# Mutating a minibinder against a bacterial TIR domain

The target is the CD-NTase-associated protein 12/Pycsar effector protein TIR domain-containing protein from Sporocytophaga.

Target sequence: MNTLIFFSISSGENFQYENTLLSSLKEQLTITTFFDFDNHSEGILFGYFSRILEENKKEDQNTMVIIEASESTTKGVIPFCETLLKSKDYVKAILIGEHAIVEKMLASLKSFNKVKNPDAQDLIALIQSSISNESASR

Starting binder: MEELSEEEILKIFEELIEEDFDNSPELRKKFRKLFKSKNYLKVLKKKYDELKDSGDDEELHKLIENYNQARRYFRYKEKKEQ

Predicted complex (target, then binder):
């Protein structure tokens, strides 16, 4: 597993230029490919997300997808989940916070974890645990 | 207000492949104008498809990463000025 994708769900009013949690992941994980986007991203960024998932699936590689839901807004969430599910056997997902649509649509993933208010070390440990279970999902 | 031409927008995206957005104050000035234009997403899509079809995966990743950084910078800056 060499890819981590970080998807942020917010109303846009709480937009942040720099995500401290994502920065910590980039510094401490040995993952070679990082891509982050949000529920307000343009269609070309959703297309690039789809391309990453499809390329990793072709290479028999899993993709780690971190979903940070700070709000219950629905914009962009269904297209995100639909795109993710096209490669569902190759995706491990972690939901930070709560989001009814994400929880419902991604419930069928073999590796889907929920966590509330993690610090960076808690999240890193969870990511590493999900990677260790890779043989169980294939 | 005068909009950037498609050729001017394309040149900005080509500079984005060559340089990092965070390290170029000149690119920041150009992107301020670019995001006020109507056609920049069309030109971005054209450049994206060009790099995708030619198999230039490193350049494609750099284009998208730097575009995404530019977008975040100006969305943050606009929010702060309100």
């Amino acid at each position: 597993m060499n890819t981590l994708i970080f998807f942020s769900i917010s109303s846009g009013e709480n937009f942040q230029y720099e995500n401290t949690l994502l920065s910590s992941l980039k510094e401490q994980l040995t993952i070679t490919t990082f891509f982050d986007f949000d529920n307000h991203s343009e269609g070309i960024l959703f297309g690039y997300f789809s391309r990453i998932l499809e390329e990793n699936k072709k290479e028999d590689q899993n993709t780690m997808v971190i979903i940070e839901a700070s709000e219950s807004t629905t914009k962009g969430v269904i297209p995100f989940c639909e795109t993710l599910l096209k490669s569902k056997d190759y995706v491990k997902a972690i939901l930070i916070g709560e989001h009814a649509i994400v929880e419902k649509m991604l419930a069928s993933l073999k590796s889907f974890n929920k966590v509330k208010n993690p610090d960076a070390q808690d999240l890193i440990a969870l990511i590493q645990s999900s990677i260790s279970n890779e043989s169980a999902s294939r | 207000m005068e909009e950037l031409s498609e050729e001017e927008i394309l040149k900005i995206f080509e500079e984005l492949i060559e340089e990092d957005f965070d390290n170029s104050p000149e690119l920041r000035k150009k992107f301020r104008k670019l995001f006020k234009s109507k056609n920049y997403l069309k030109v971005l899509k054209k450049k994206y498809d060009e790099l995708k079809d030619s198999g230039d995966d490193e350049e494609l990743h750099k284009l998208i990463e730097n575009y995404n950084q530019a977008r975040r910078y100006f969305r943050y800056k606009e929010k702060k000025e309100q």

Every structure and binding outcome here comes from computation, and none from experiment.

## Ile64 to Arg

What happens when the binder's Ile64, on helix 4, becomes Arg? Predicted affinity decreases sharply. Ile64 rests against the target's Leu45 and Tyr48, whereas the mutant finds no reliable binding position. A charge is probably hard to accommodate on this hydrophobic patch.

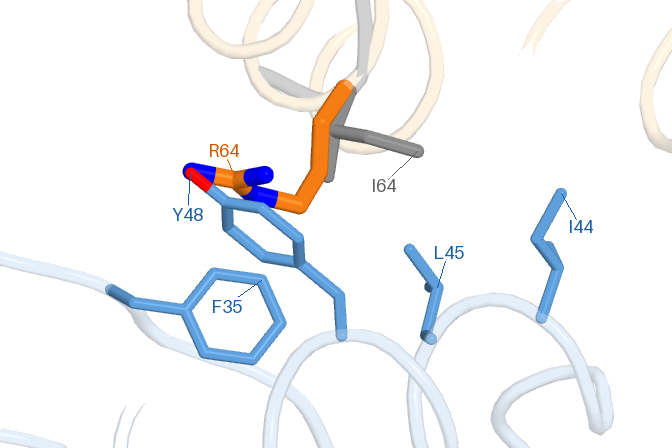
Ile64 to Arg, laid onto the earlier pose near target Phe35, Ile44, Leu45 and Tyr48, with the old side chain gray, the new one orange and target residues blue. Only one of the repeated predictions is pictured each time, with dashes for its possible hydrogen bonds; the description keeps to bonds found in a majority of the models.

## Tyr48 to Phe

What does changing the binder's Tyr48 to Phe do on helix 3? It is expected to reduce affinity. Either ring touches the target's Ile44 and Tyr48, and binder Arg75 even gains contact with target His40. The contacts do not explain why losing the hydroxyl matters.

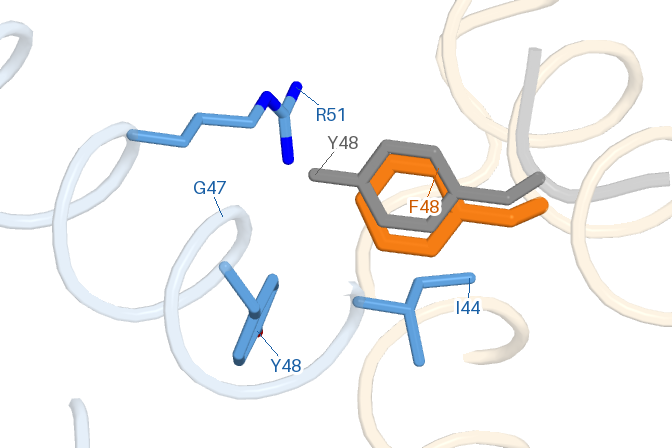
Binder Tyr48 to Phe, with target Ile44, Gly47, Tyr48 and Arg51.

## Tyr67 to Met

How does Tyr67 to Met fare on the binder's helix 4? The mutant is far less likely to bind, by the model. Tyrosine lies against the target's Glu42 and hydrogen-bonds to it, while methionine keeps no lasting contact. This suggests that Glu42 is well served by a ring bearing a hydrogen-bond donor.

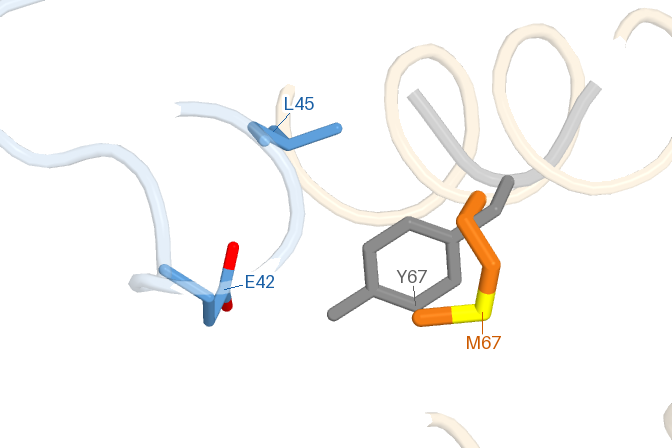
Tyr67 to Met, with target Glu42 and Leu45.

## Lys52 to Asp

And if the charge on helix 3 is reversed, with binder Lys52 to Asp? Predicted affinity hardly moves. Simple contact with the target's Arg51 becomes a salt bridge, but binder Tyr76 loses touch with target Phe15. The changes may offset each other, and Lys52 stays.

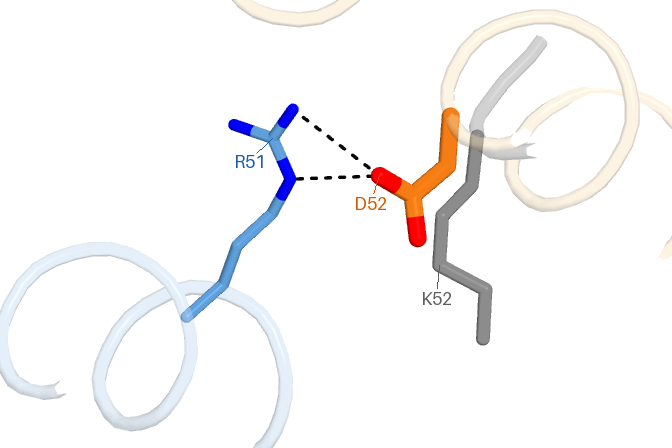
Lys52 to Asp, with target Arg51.

## His61 to Thr and Tyr76 to Phe

What comes of pairing His61 to Thr with Tyr76 to Phe on the binder's helix 4? Together they are predicted to diminish binding. Threonine preserves the hydrogen bond to target Tyr48, while the ring at 76 keeps target Phe15 but trades Tyr17 for Gly12. Binder Arg72 gains a salt bridge to target Asp38, and binder Arg75 leaves Phe15. Weaker cover of the target's aromatic loop may contribute, but neither mutation can be singled out.

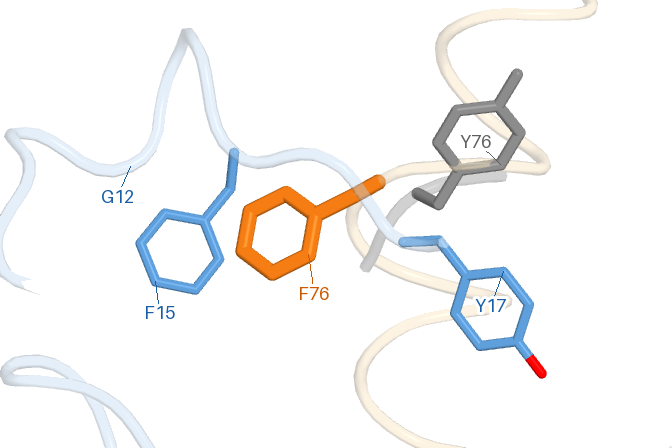
Tyr76 to Phe, with target Gly12, Phe15 and Tyr17.

## Gln69 to Asn

Does shortening binder Gln69 to Asn matter? Predicted binding is essentially unchanged. This helix 4 glutamine only grazes the target's Tyr17, so little seems to be lost when asparagine makes no stable contact. Gln69 remains.

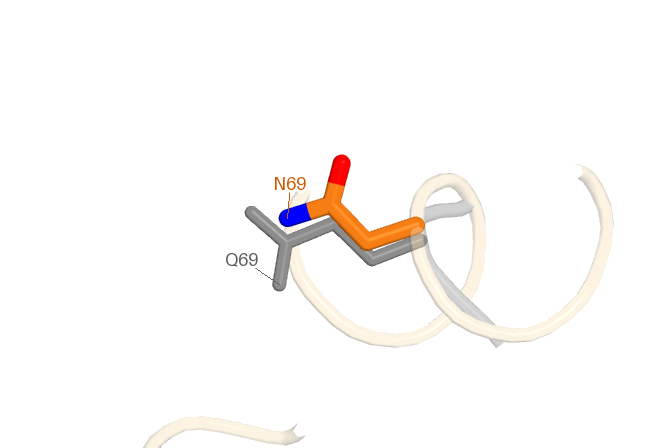
Gln69 to Asn, with no target residue close enough to be drawn.

## Arg72 to Phe

What follows from Arg72 to Phe, further along the binder's helix 4? The mutation is expected to hurt badly. Arginine lies against the target's Phe15 and Tyr17 and forms a salt bridge with Asp36. With phenylalanine, the binder docks differently, placing the ring by target Phe34, Phe35 and Asp36. Arginine's combination of reach and charge may help hold the original arrangement.

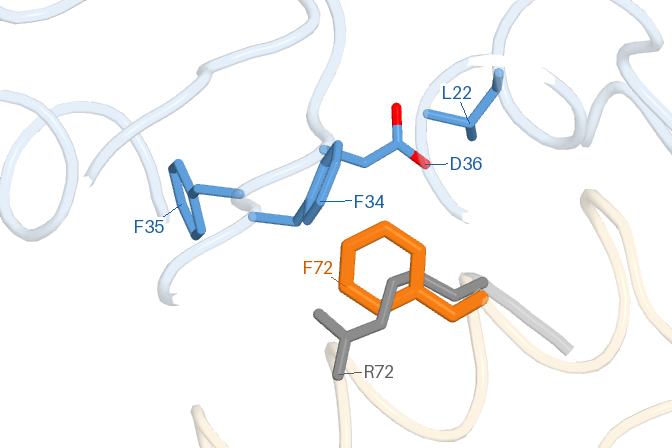
Arg72 to Phe, with the old binder laid onto the new pose near target Leu22, Phe34, Phe35 and Asp36.

## Lys52 to Leu and Arg72 to Thr

How does the binder respond to Lys52 to Leu together with Arg72 to Thr? Predicted affinity decreases. Leucine still meets the target's Arg51, and threonine still meets Phe15 and Tyr17, but the salt bridge to Asp36 disappears. Binder Tyr76 also loses target Tyr17. The missing charge is a plausible cause, though the two mutations are not separated here.

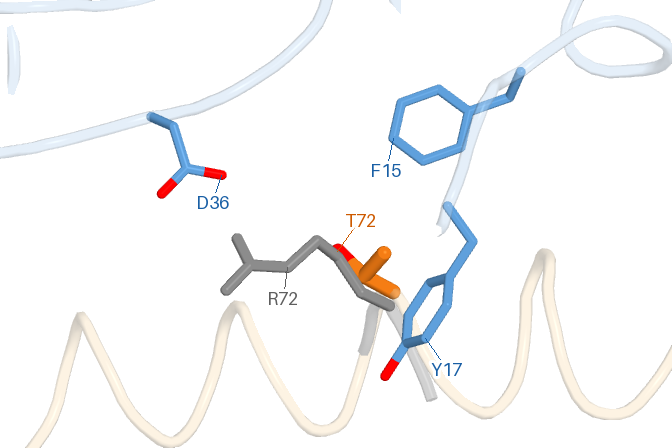
Arg72 to Thr, with target Phe15, Tyr17 and Asp36.

## Leu60 to Phe

What does a ring do on helix 4, with binder Leu60 to Phe? It is predicted to diminish binding. Both side chains sit against the target's Tyr48 and Arg51, but target Leu45 now touches binder Arg71 instead of Ile64. The extra bulk may disturb the fit of the neighbouring hydrophobic residues.

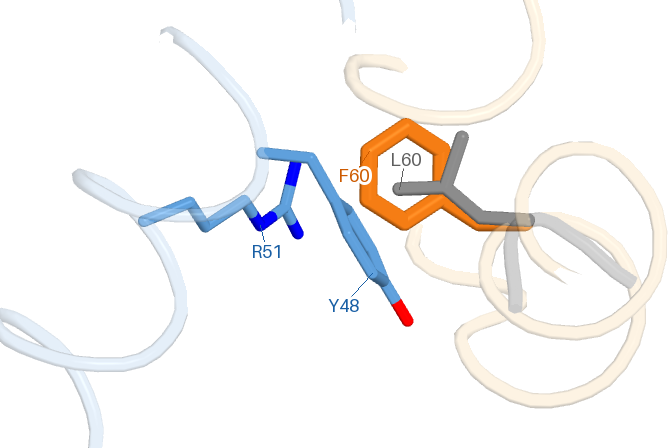
Leu60 to Phe, with target Tyr48 and Arg51.

## Arg71 to Ser

What about Arg71 to Ser, also on the binder's helix 4? This mutation is expected to enhance affinity, and the mutant becomes the best design so far. Arginine forms salt bridges with the target's Asp38 and Glu42 and a hydrogen bond with Ser41, whereas serine merely brushes Glu42.

Binder Leu41, Arg75 and Tyr76 also lose contacts. However, binder Asn68 now reaches target Leu45, and binder Arg72 settles against target Asp36 and hydrogen-bonds to the Phe37 backbone. A smaller side chain may let the helix seat better, outweighing the lost charge pairs.

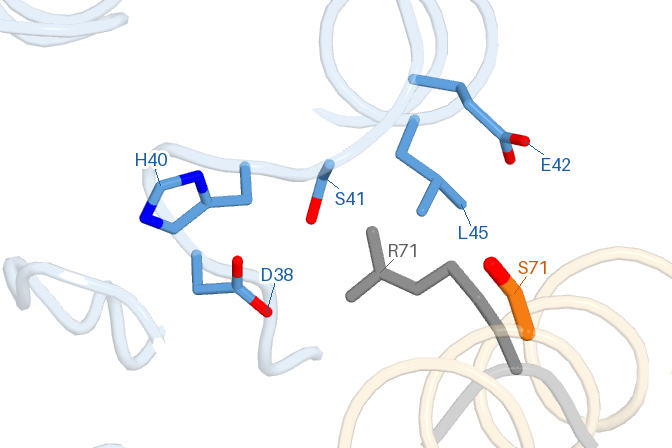
Arg71 to Ser, with target Asp38, His40, Ser41, Glu42 and Leu45.

## Glu65 to Gln

With Ser71 in place, what does binder Glu65 to Gln change? The mutant is about as likely to bind as before, by the model. This helix 4 glutamate has no persistent target contact, and glutamine only skims the target's Phe34 and Phe35, apparently too lightly to matter. The mutation is not kept.

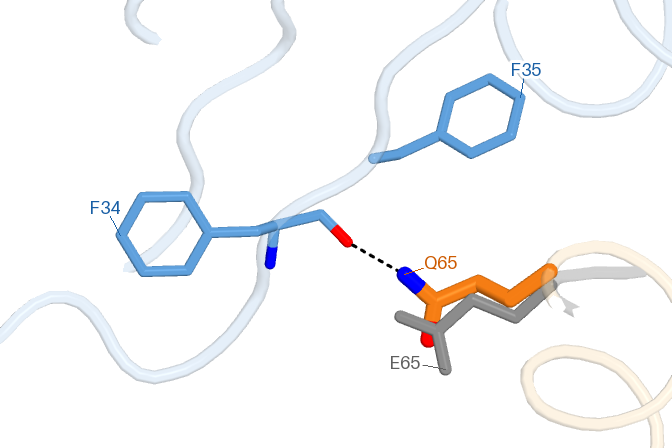
Glu65 to Gln, with target Phe34 and Phe35.

## Leu44 to Tyr

How is Leu44 to Tyr received on the binder's helix 3? It is expected to reduce affinity greatly. Tyrosine touches the target's Ile44, as leucine does, but binder Tyr48 loses that same partner and binder Leu60 loses target Arg51. The larger ring probably pushes its neighbours off the target helix, and a new contact between binder Lys80 and target Glu13 does not compensate.

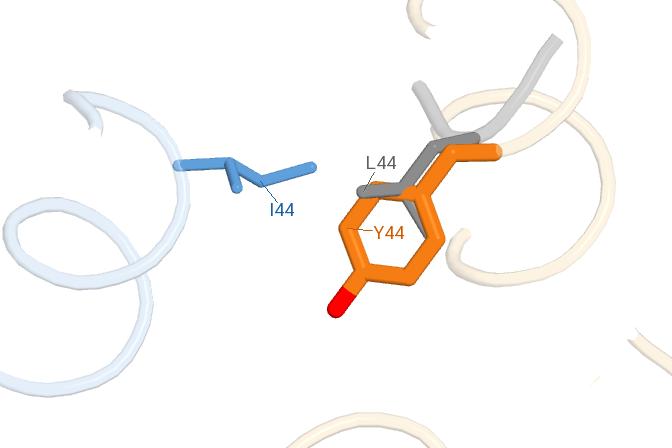
Leu44 to Tyr, with target Ile44.

## Arg72 to Tyr

What if binder Arg72 becomes Tyr, a ring that can donate a hydrogen bond? The mutant is less likely to bind, by the model. In the best design so far, Arg72 forms salt bridges with the target's Asp36 and Asp38. Tyrosine keeps contact with target Phe15, Tyr17 and Phe37 and bonds to the backbone of Phe37 and Asp38, but cannot pair charges. Although binder Arg75 picks up Asp38, the result again suggests that a positive charge belongs at 72.

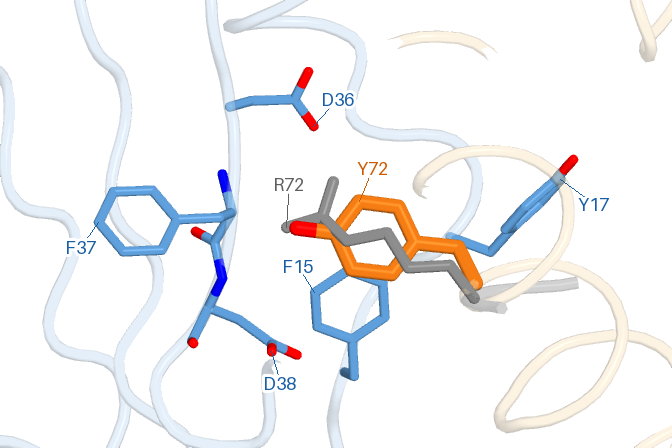
Arg72 to Tyr, with target Phe15, Tyr17, Asp36, Phe37 and Asp38.

## Ile64 to Met

Where does binder Ile64 to Met lead? Predicted affinity increases, making this the best design so far. Methionine keeps the target's Ile44, Leu45 and Tyr48 while giving up Phe35, which binder His61 now touches. Binder Tyr67 also gains target Leu45, and binder Asp57 no longer sits near the like-charged target Glu55. A flexible, unbranched side chain may mould to this patch better, without the charge that arginine brings.

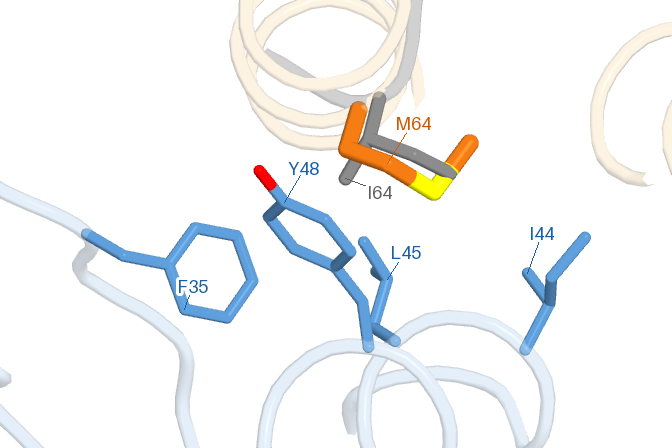
Ile64 to Met, with target Phe35, Ile44, Leu45 and Tyr48.

## Leu60 to Phe and Asn68 to Gln

What is the effect of enlarging two binder residues, Leu60 to Phe and Asn68 to Gln? The pair is expected to hurt. Phe60 touches the same target residues as leucine. Gln68, on helix 4, retains the hydrogen bond to the target's Asp36 backbone and spreads onto Phe35 and Phe37, but binder His61 loses its hold on target Phe34 and Phe35. Crowding is possible, and since Phe60 alone is unfavourable in an earlier design, Gln68 need not be responsible.

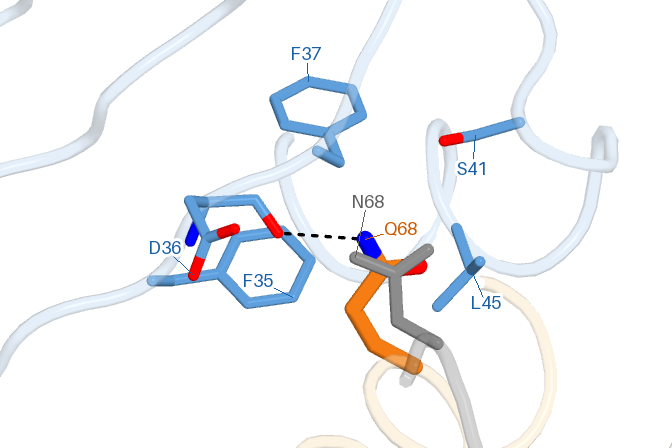
Asn68 to Gln, with target Phe35, Asp36, Phe37, Ser41 and Leu45.

## Tyr40 to Arg and Glu65 to Gln

What results when binder Tyr40 to Arg, on helix 3, accompanies Glu65 to Gln? The combination is predicted to boost binding, and both mutations enter the best design so far. Tyrosine has only glancing contact with the target's Glu42, while arginine forms a salt bridge with it. Glu65 just grazes target Lys26 and Phe34, whereas Gln65 lies against Phe35 and hydrogen-bonds to the backbone and side chain of Asp36. Binder Asn68 adds target Phe37 and a hydrogen bond to Ser41.

Both mutations plausibly suit this acidic surface. Gln65 alone makes little difference before Met64 is present, but neither mutation is tried singly in this design, so the credit cannot be divided.

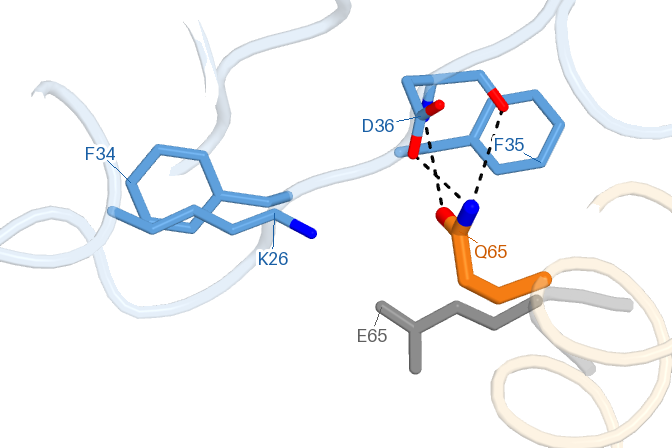
Glu65 to Gln, with target Lys26, Phe34, Phe35 and Asp36.

## Asn68 to Asp

What does a negative charge do, with binder Asn68 to Asp? Predicted affinity stays about level. Aspartate keeps the target's Ser41 and Leu45, loses Phe37 and the Asp36 backbone bond, and comes close to the like-charged Asp38. Binder Asp22 gains some packing against target Tyr17, but the contacts do not clearly explain this tolerance. Asn68 is retained.

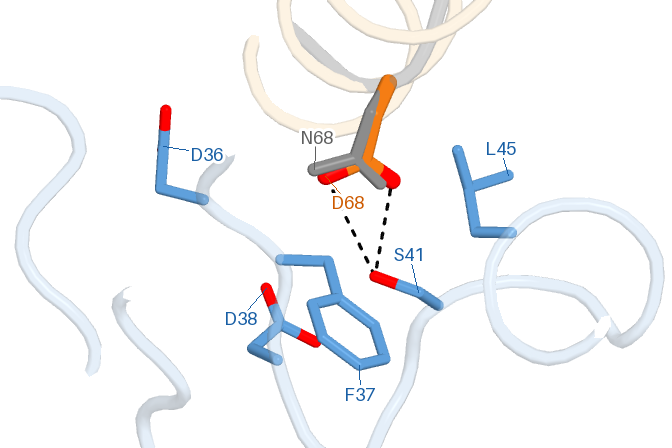
Asn68 to Asp, with target Asp36, Phe37, Asp38, Ser41 and Leu45.

## What the predictions favor

The best design overall carries Tyr40 to Arg, Ile64 to Met, Glu65 to Gln and Arg71 to Ser. Its modelled interface is confident, and it is predicted to bind far better than the starting binder.

Final binder: MEELSEEEILKIFEELIEEDFDNSPELRKKFRKLFKSKNRLKVLKKKYDELKDSGDDEELHKLMQNYNQASRYFRYKEKKEQ

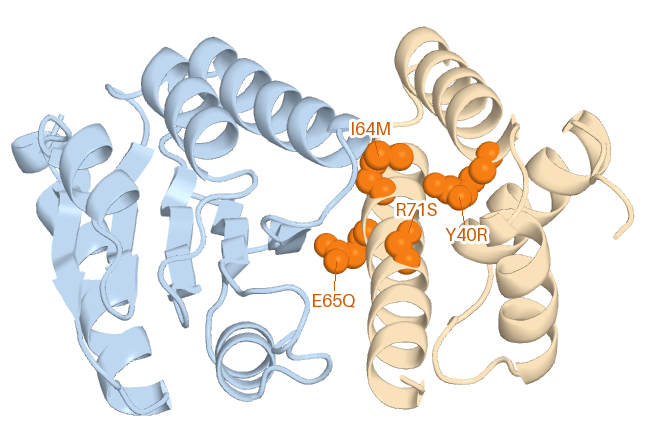
The final complex, with the target pale blue, the binder pale orange and the side chains that differ from the start as orange spheres.

Against the target's helical patch of Ile44, Leu45 and Tyr48, the predictions favor aliphatic binder residues: Leu44, Leu60 and a flexible Met64, with binder Tyr48 alongside. They disfavor rings at 44 and 60, arginine at 64 and phenylalanine at 48.

Around the target's acidic Asp36, Asp38 and Glu42, they favor well-placed hydrogen-bond donors and positive charges: binder Tyr67 and Arg72, plus Arg40 and Gln65 as a pair. Arg72 also joins binder Tyr73 and Tyr76 in covering the target's Phe15 and Tyr17, while binder His61 links target Phe35 and Tyr48.

The mutations to avoid in this region are methionine at 67 and aromatic replacements at 72. Extra salt bridges bring no assured gain in predicted affinity: Asp52 adds one to little effect, and at 71 the model prefers a small serine to an arginine that makes them.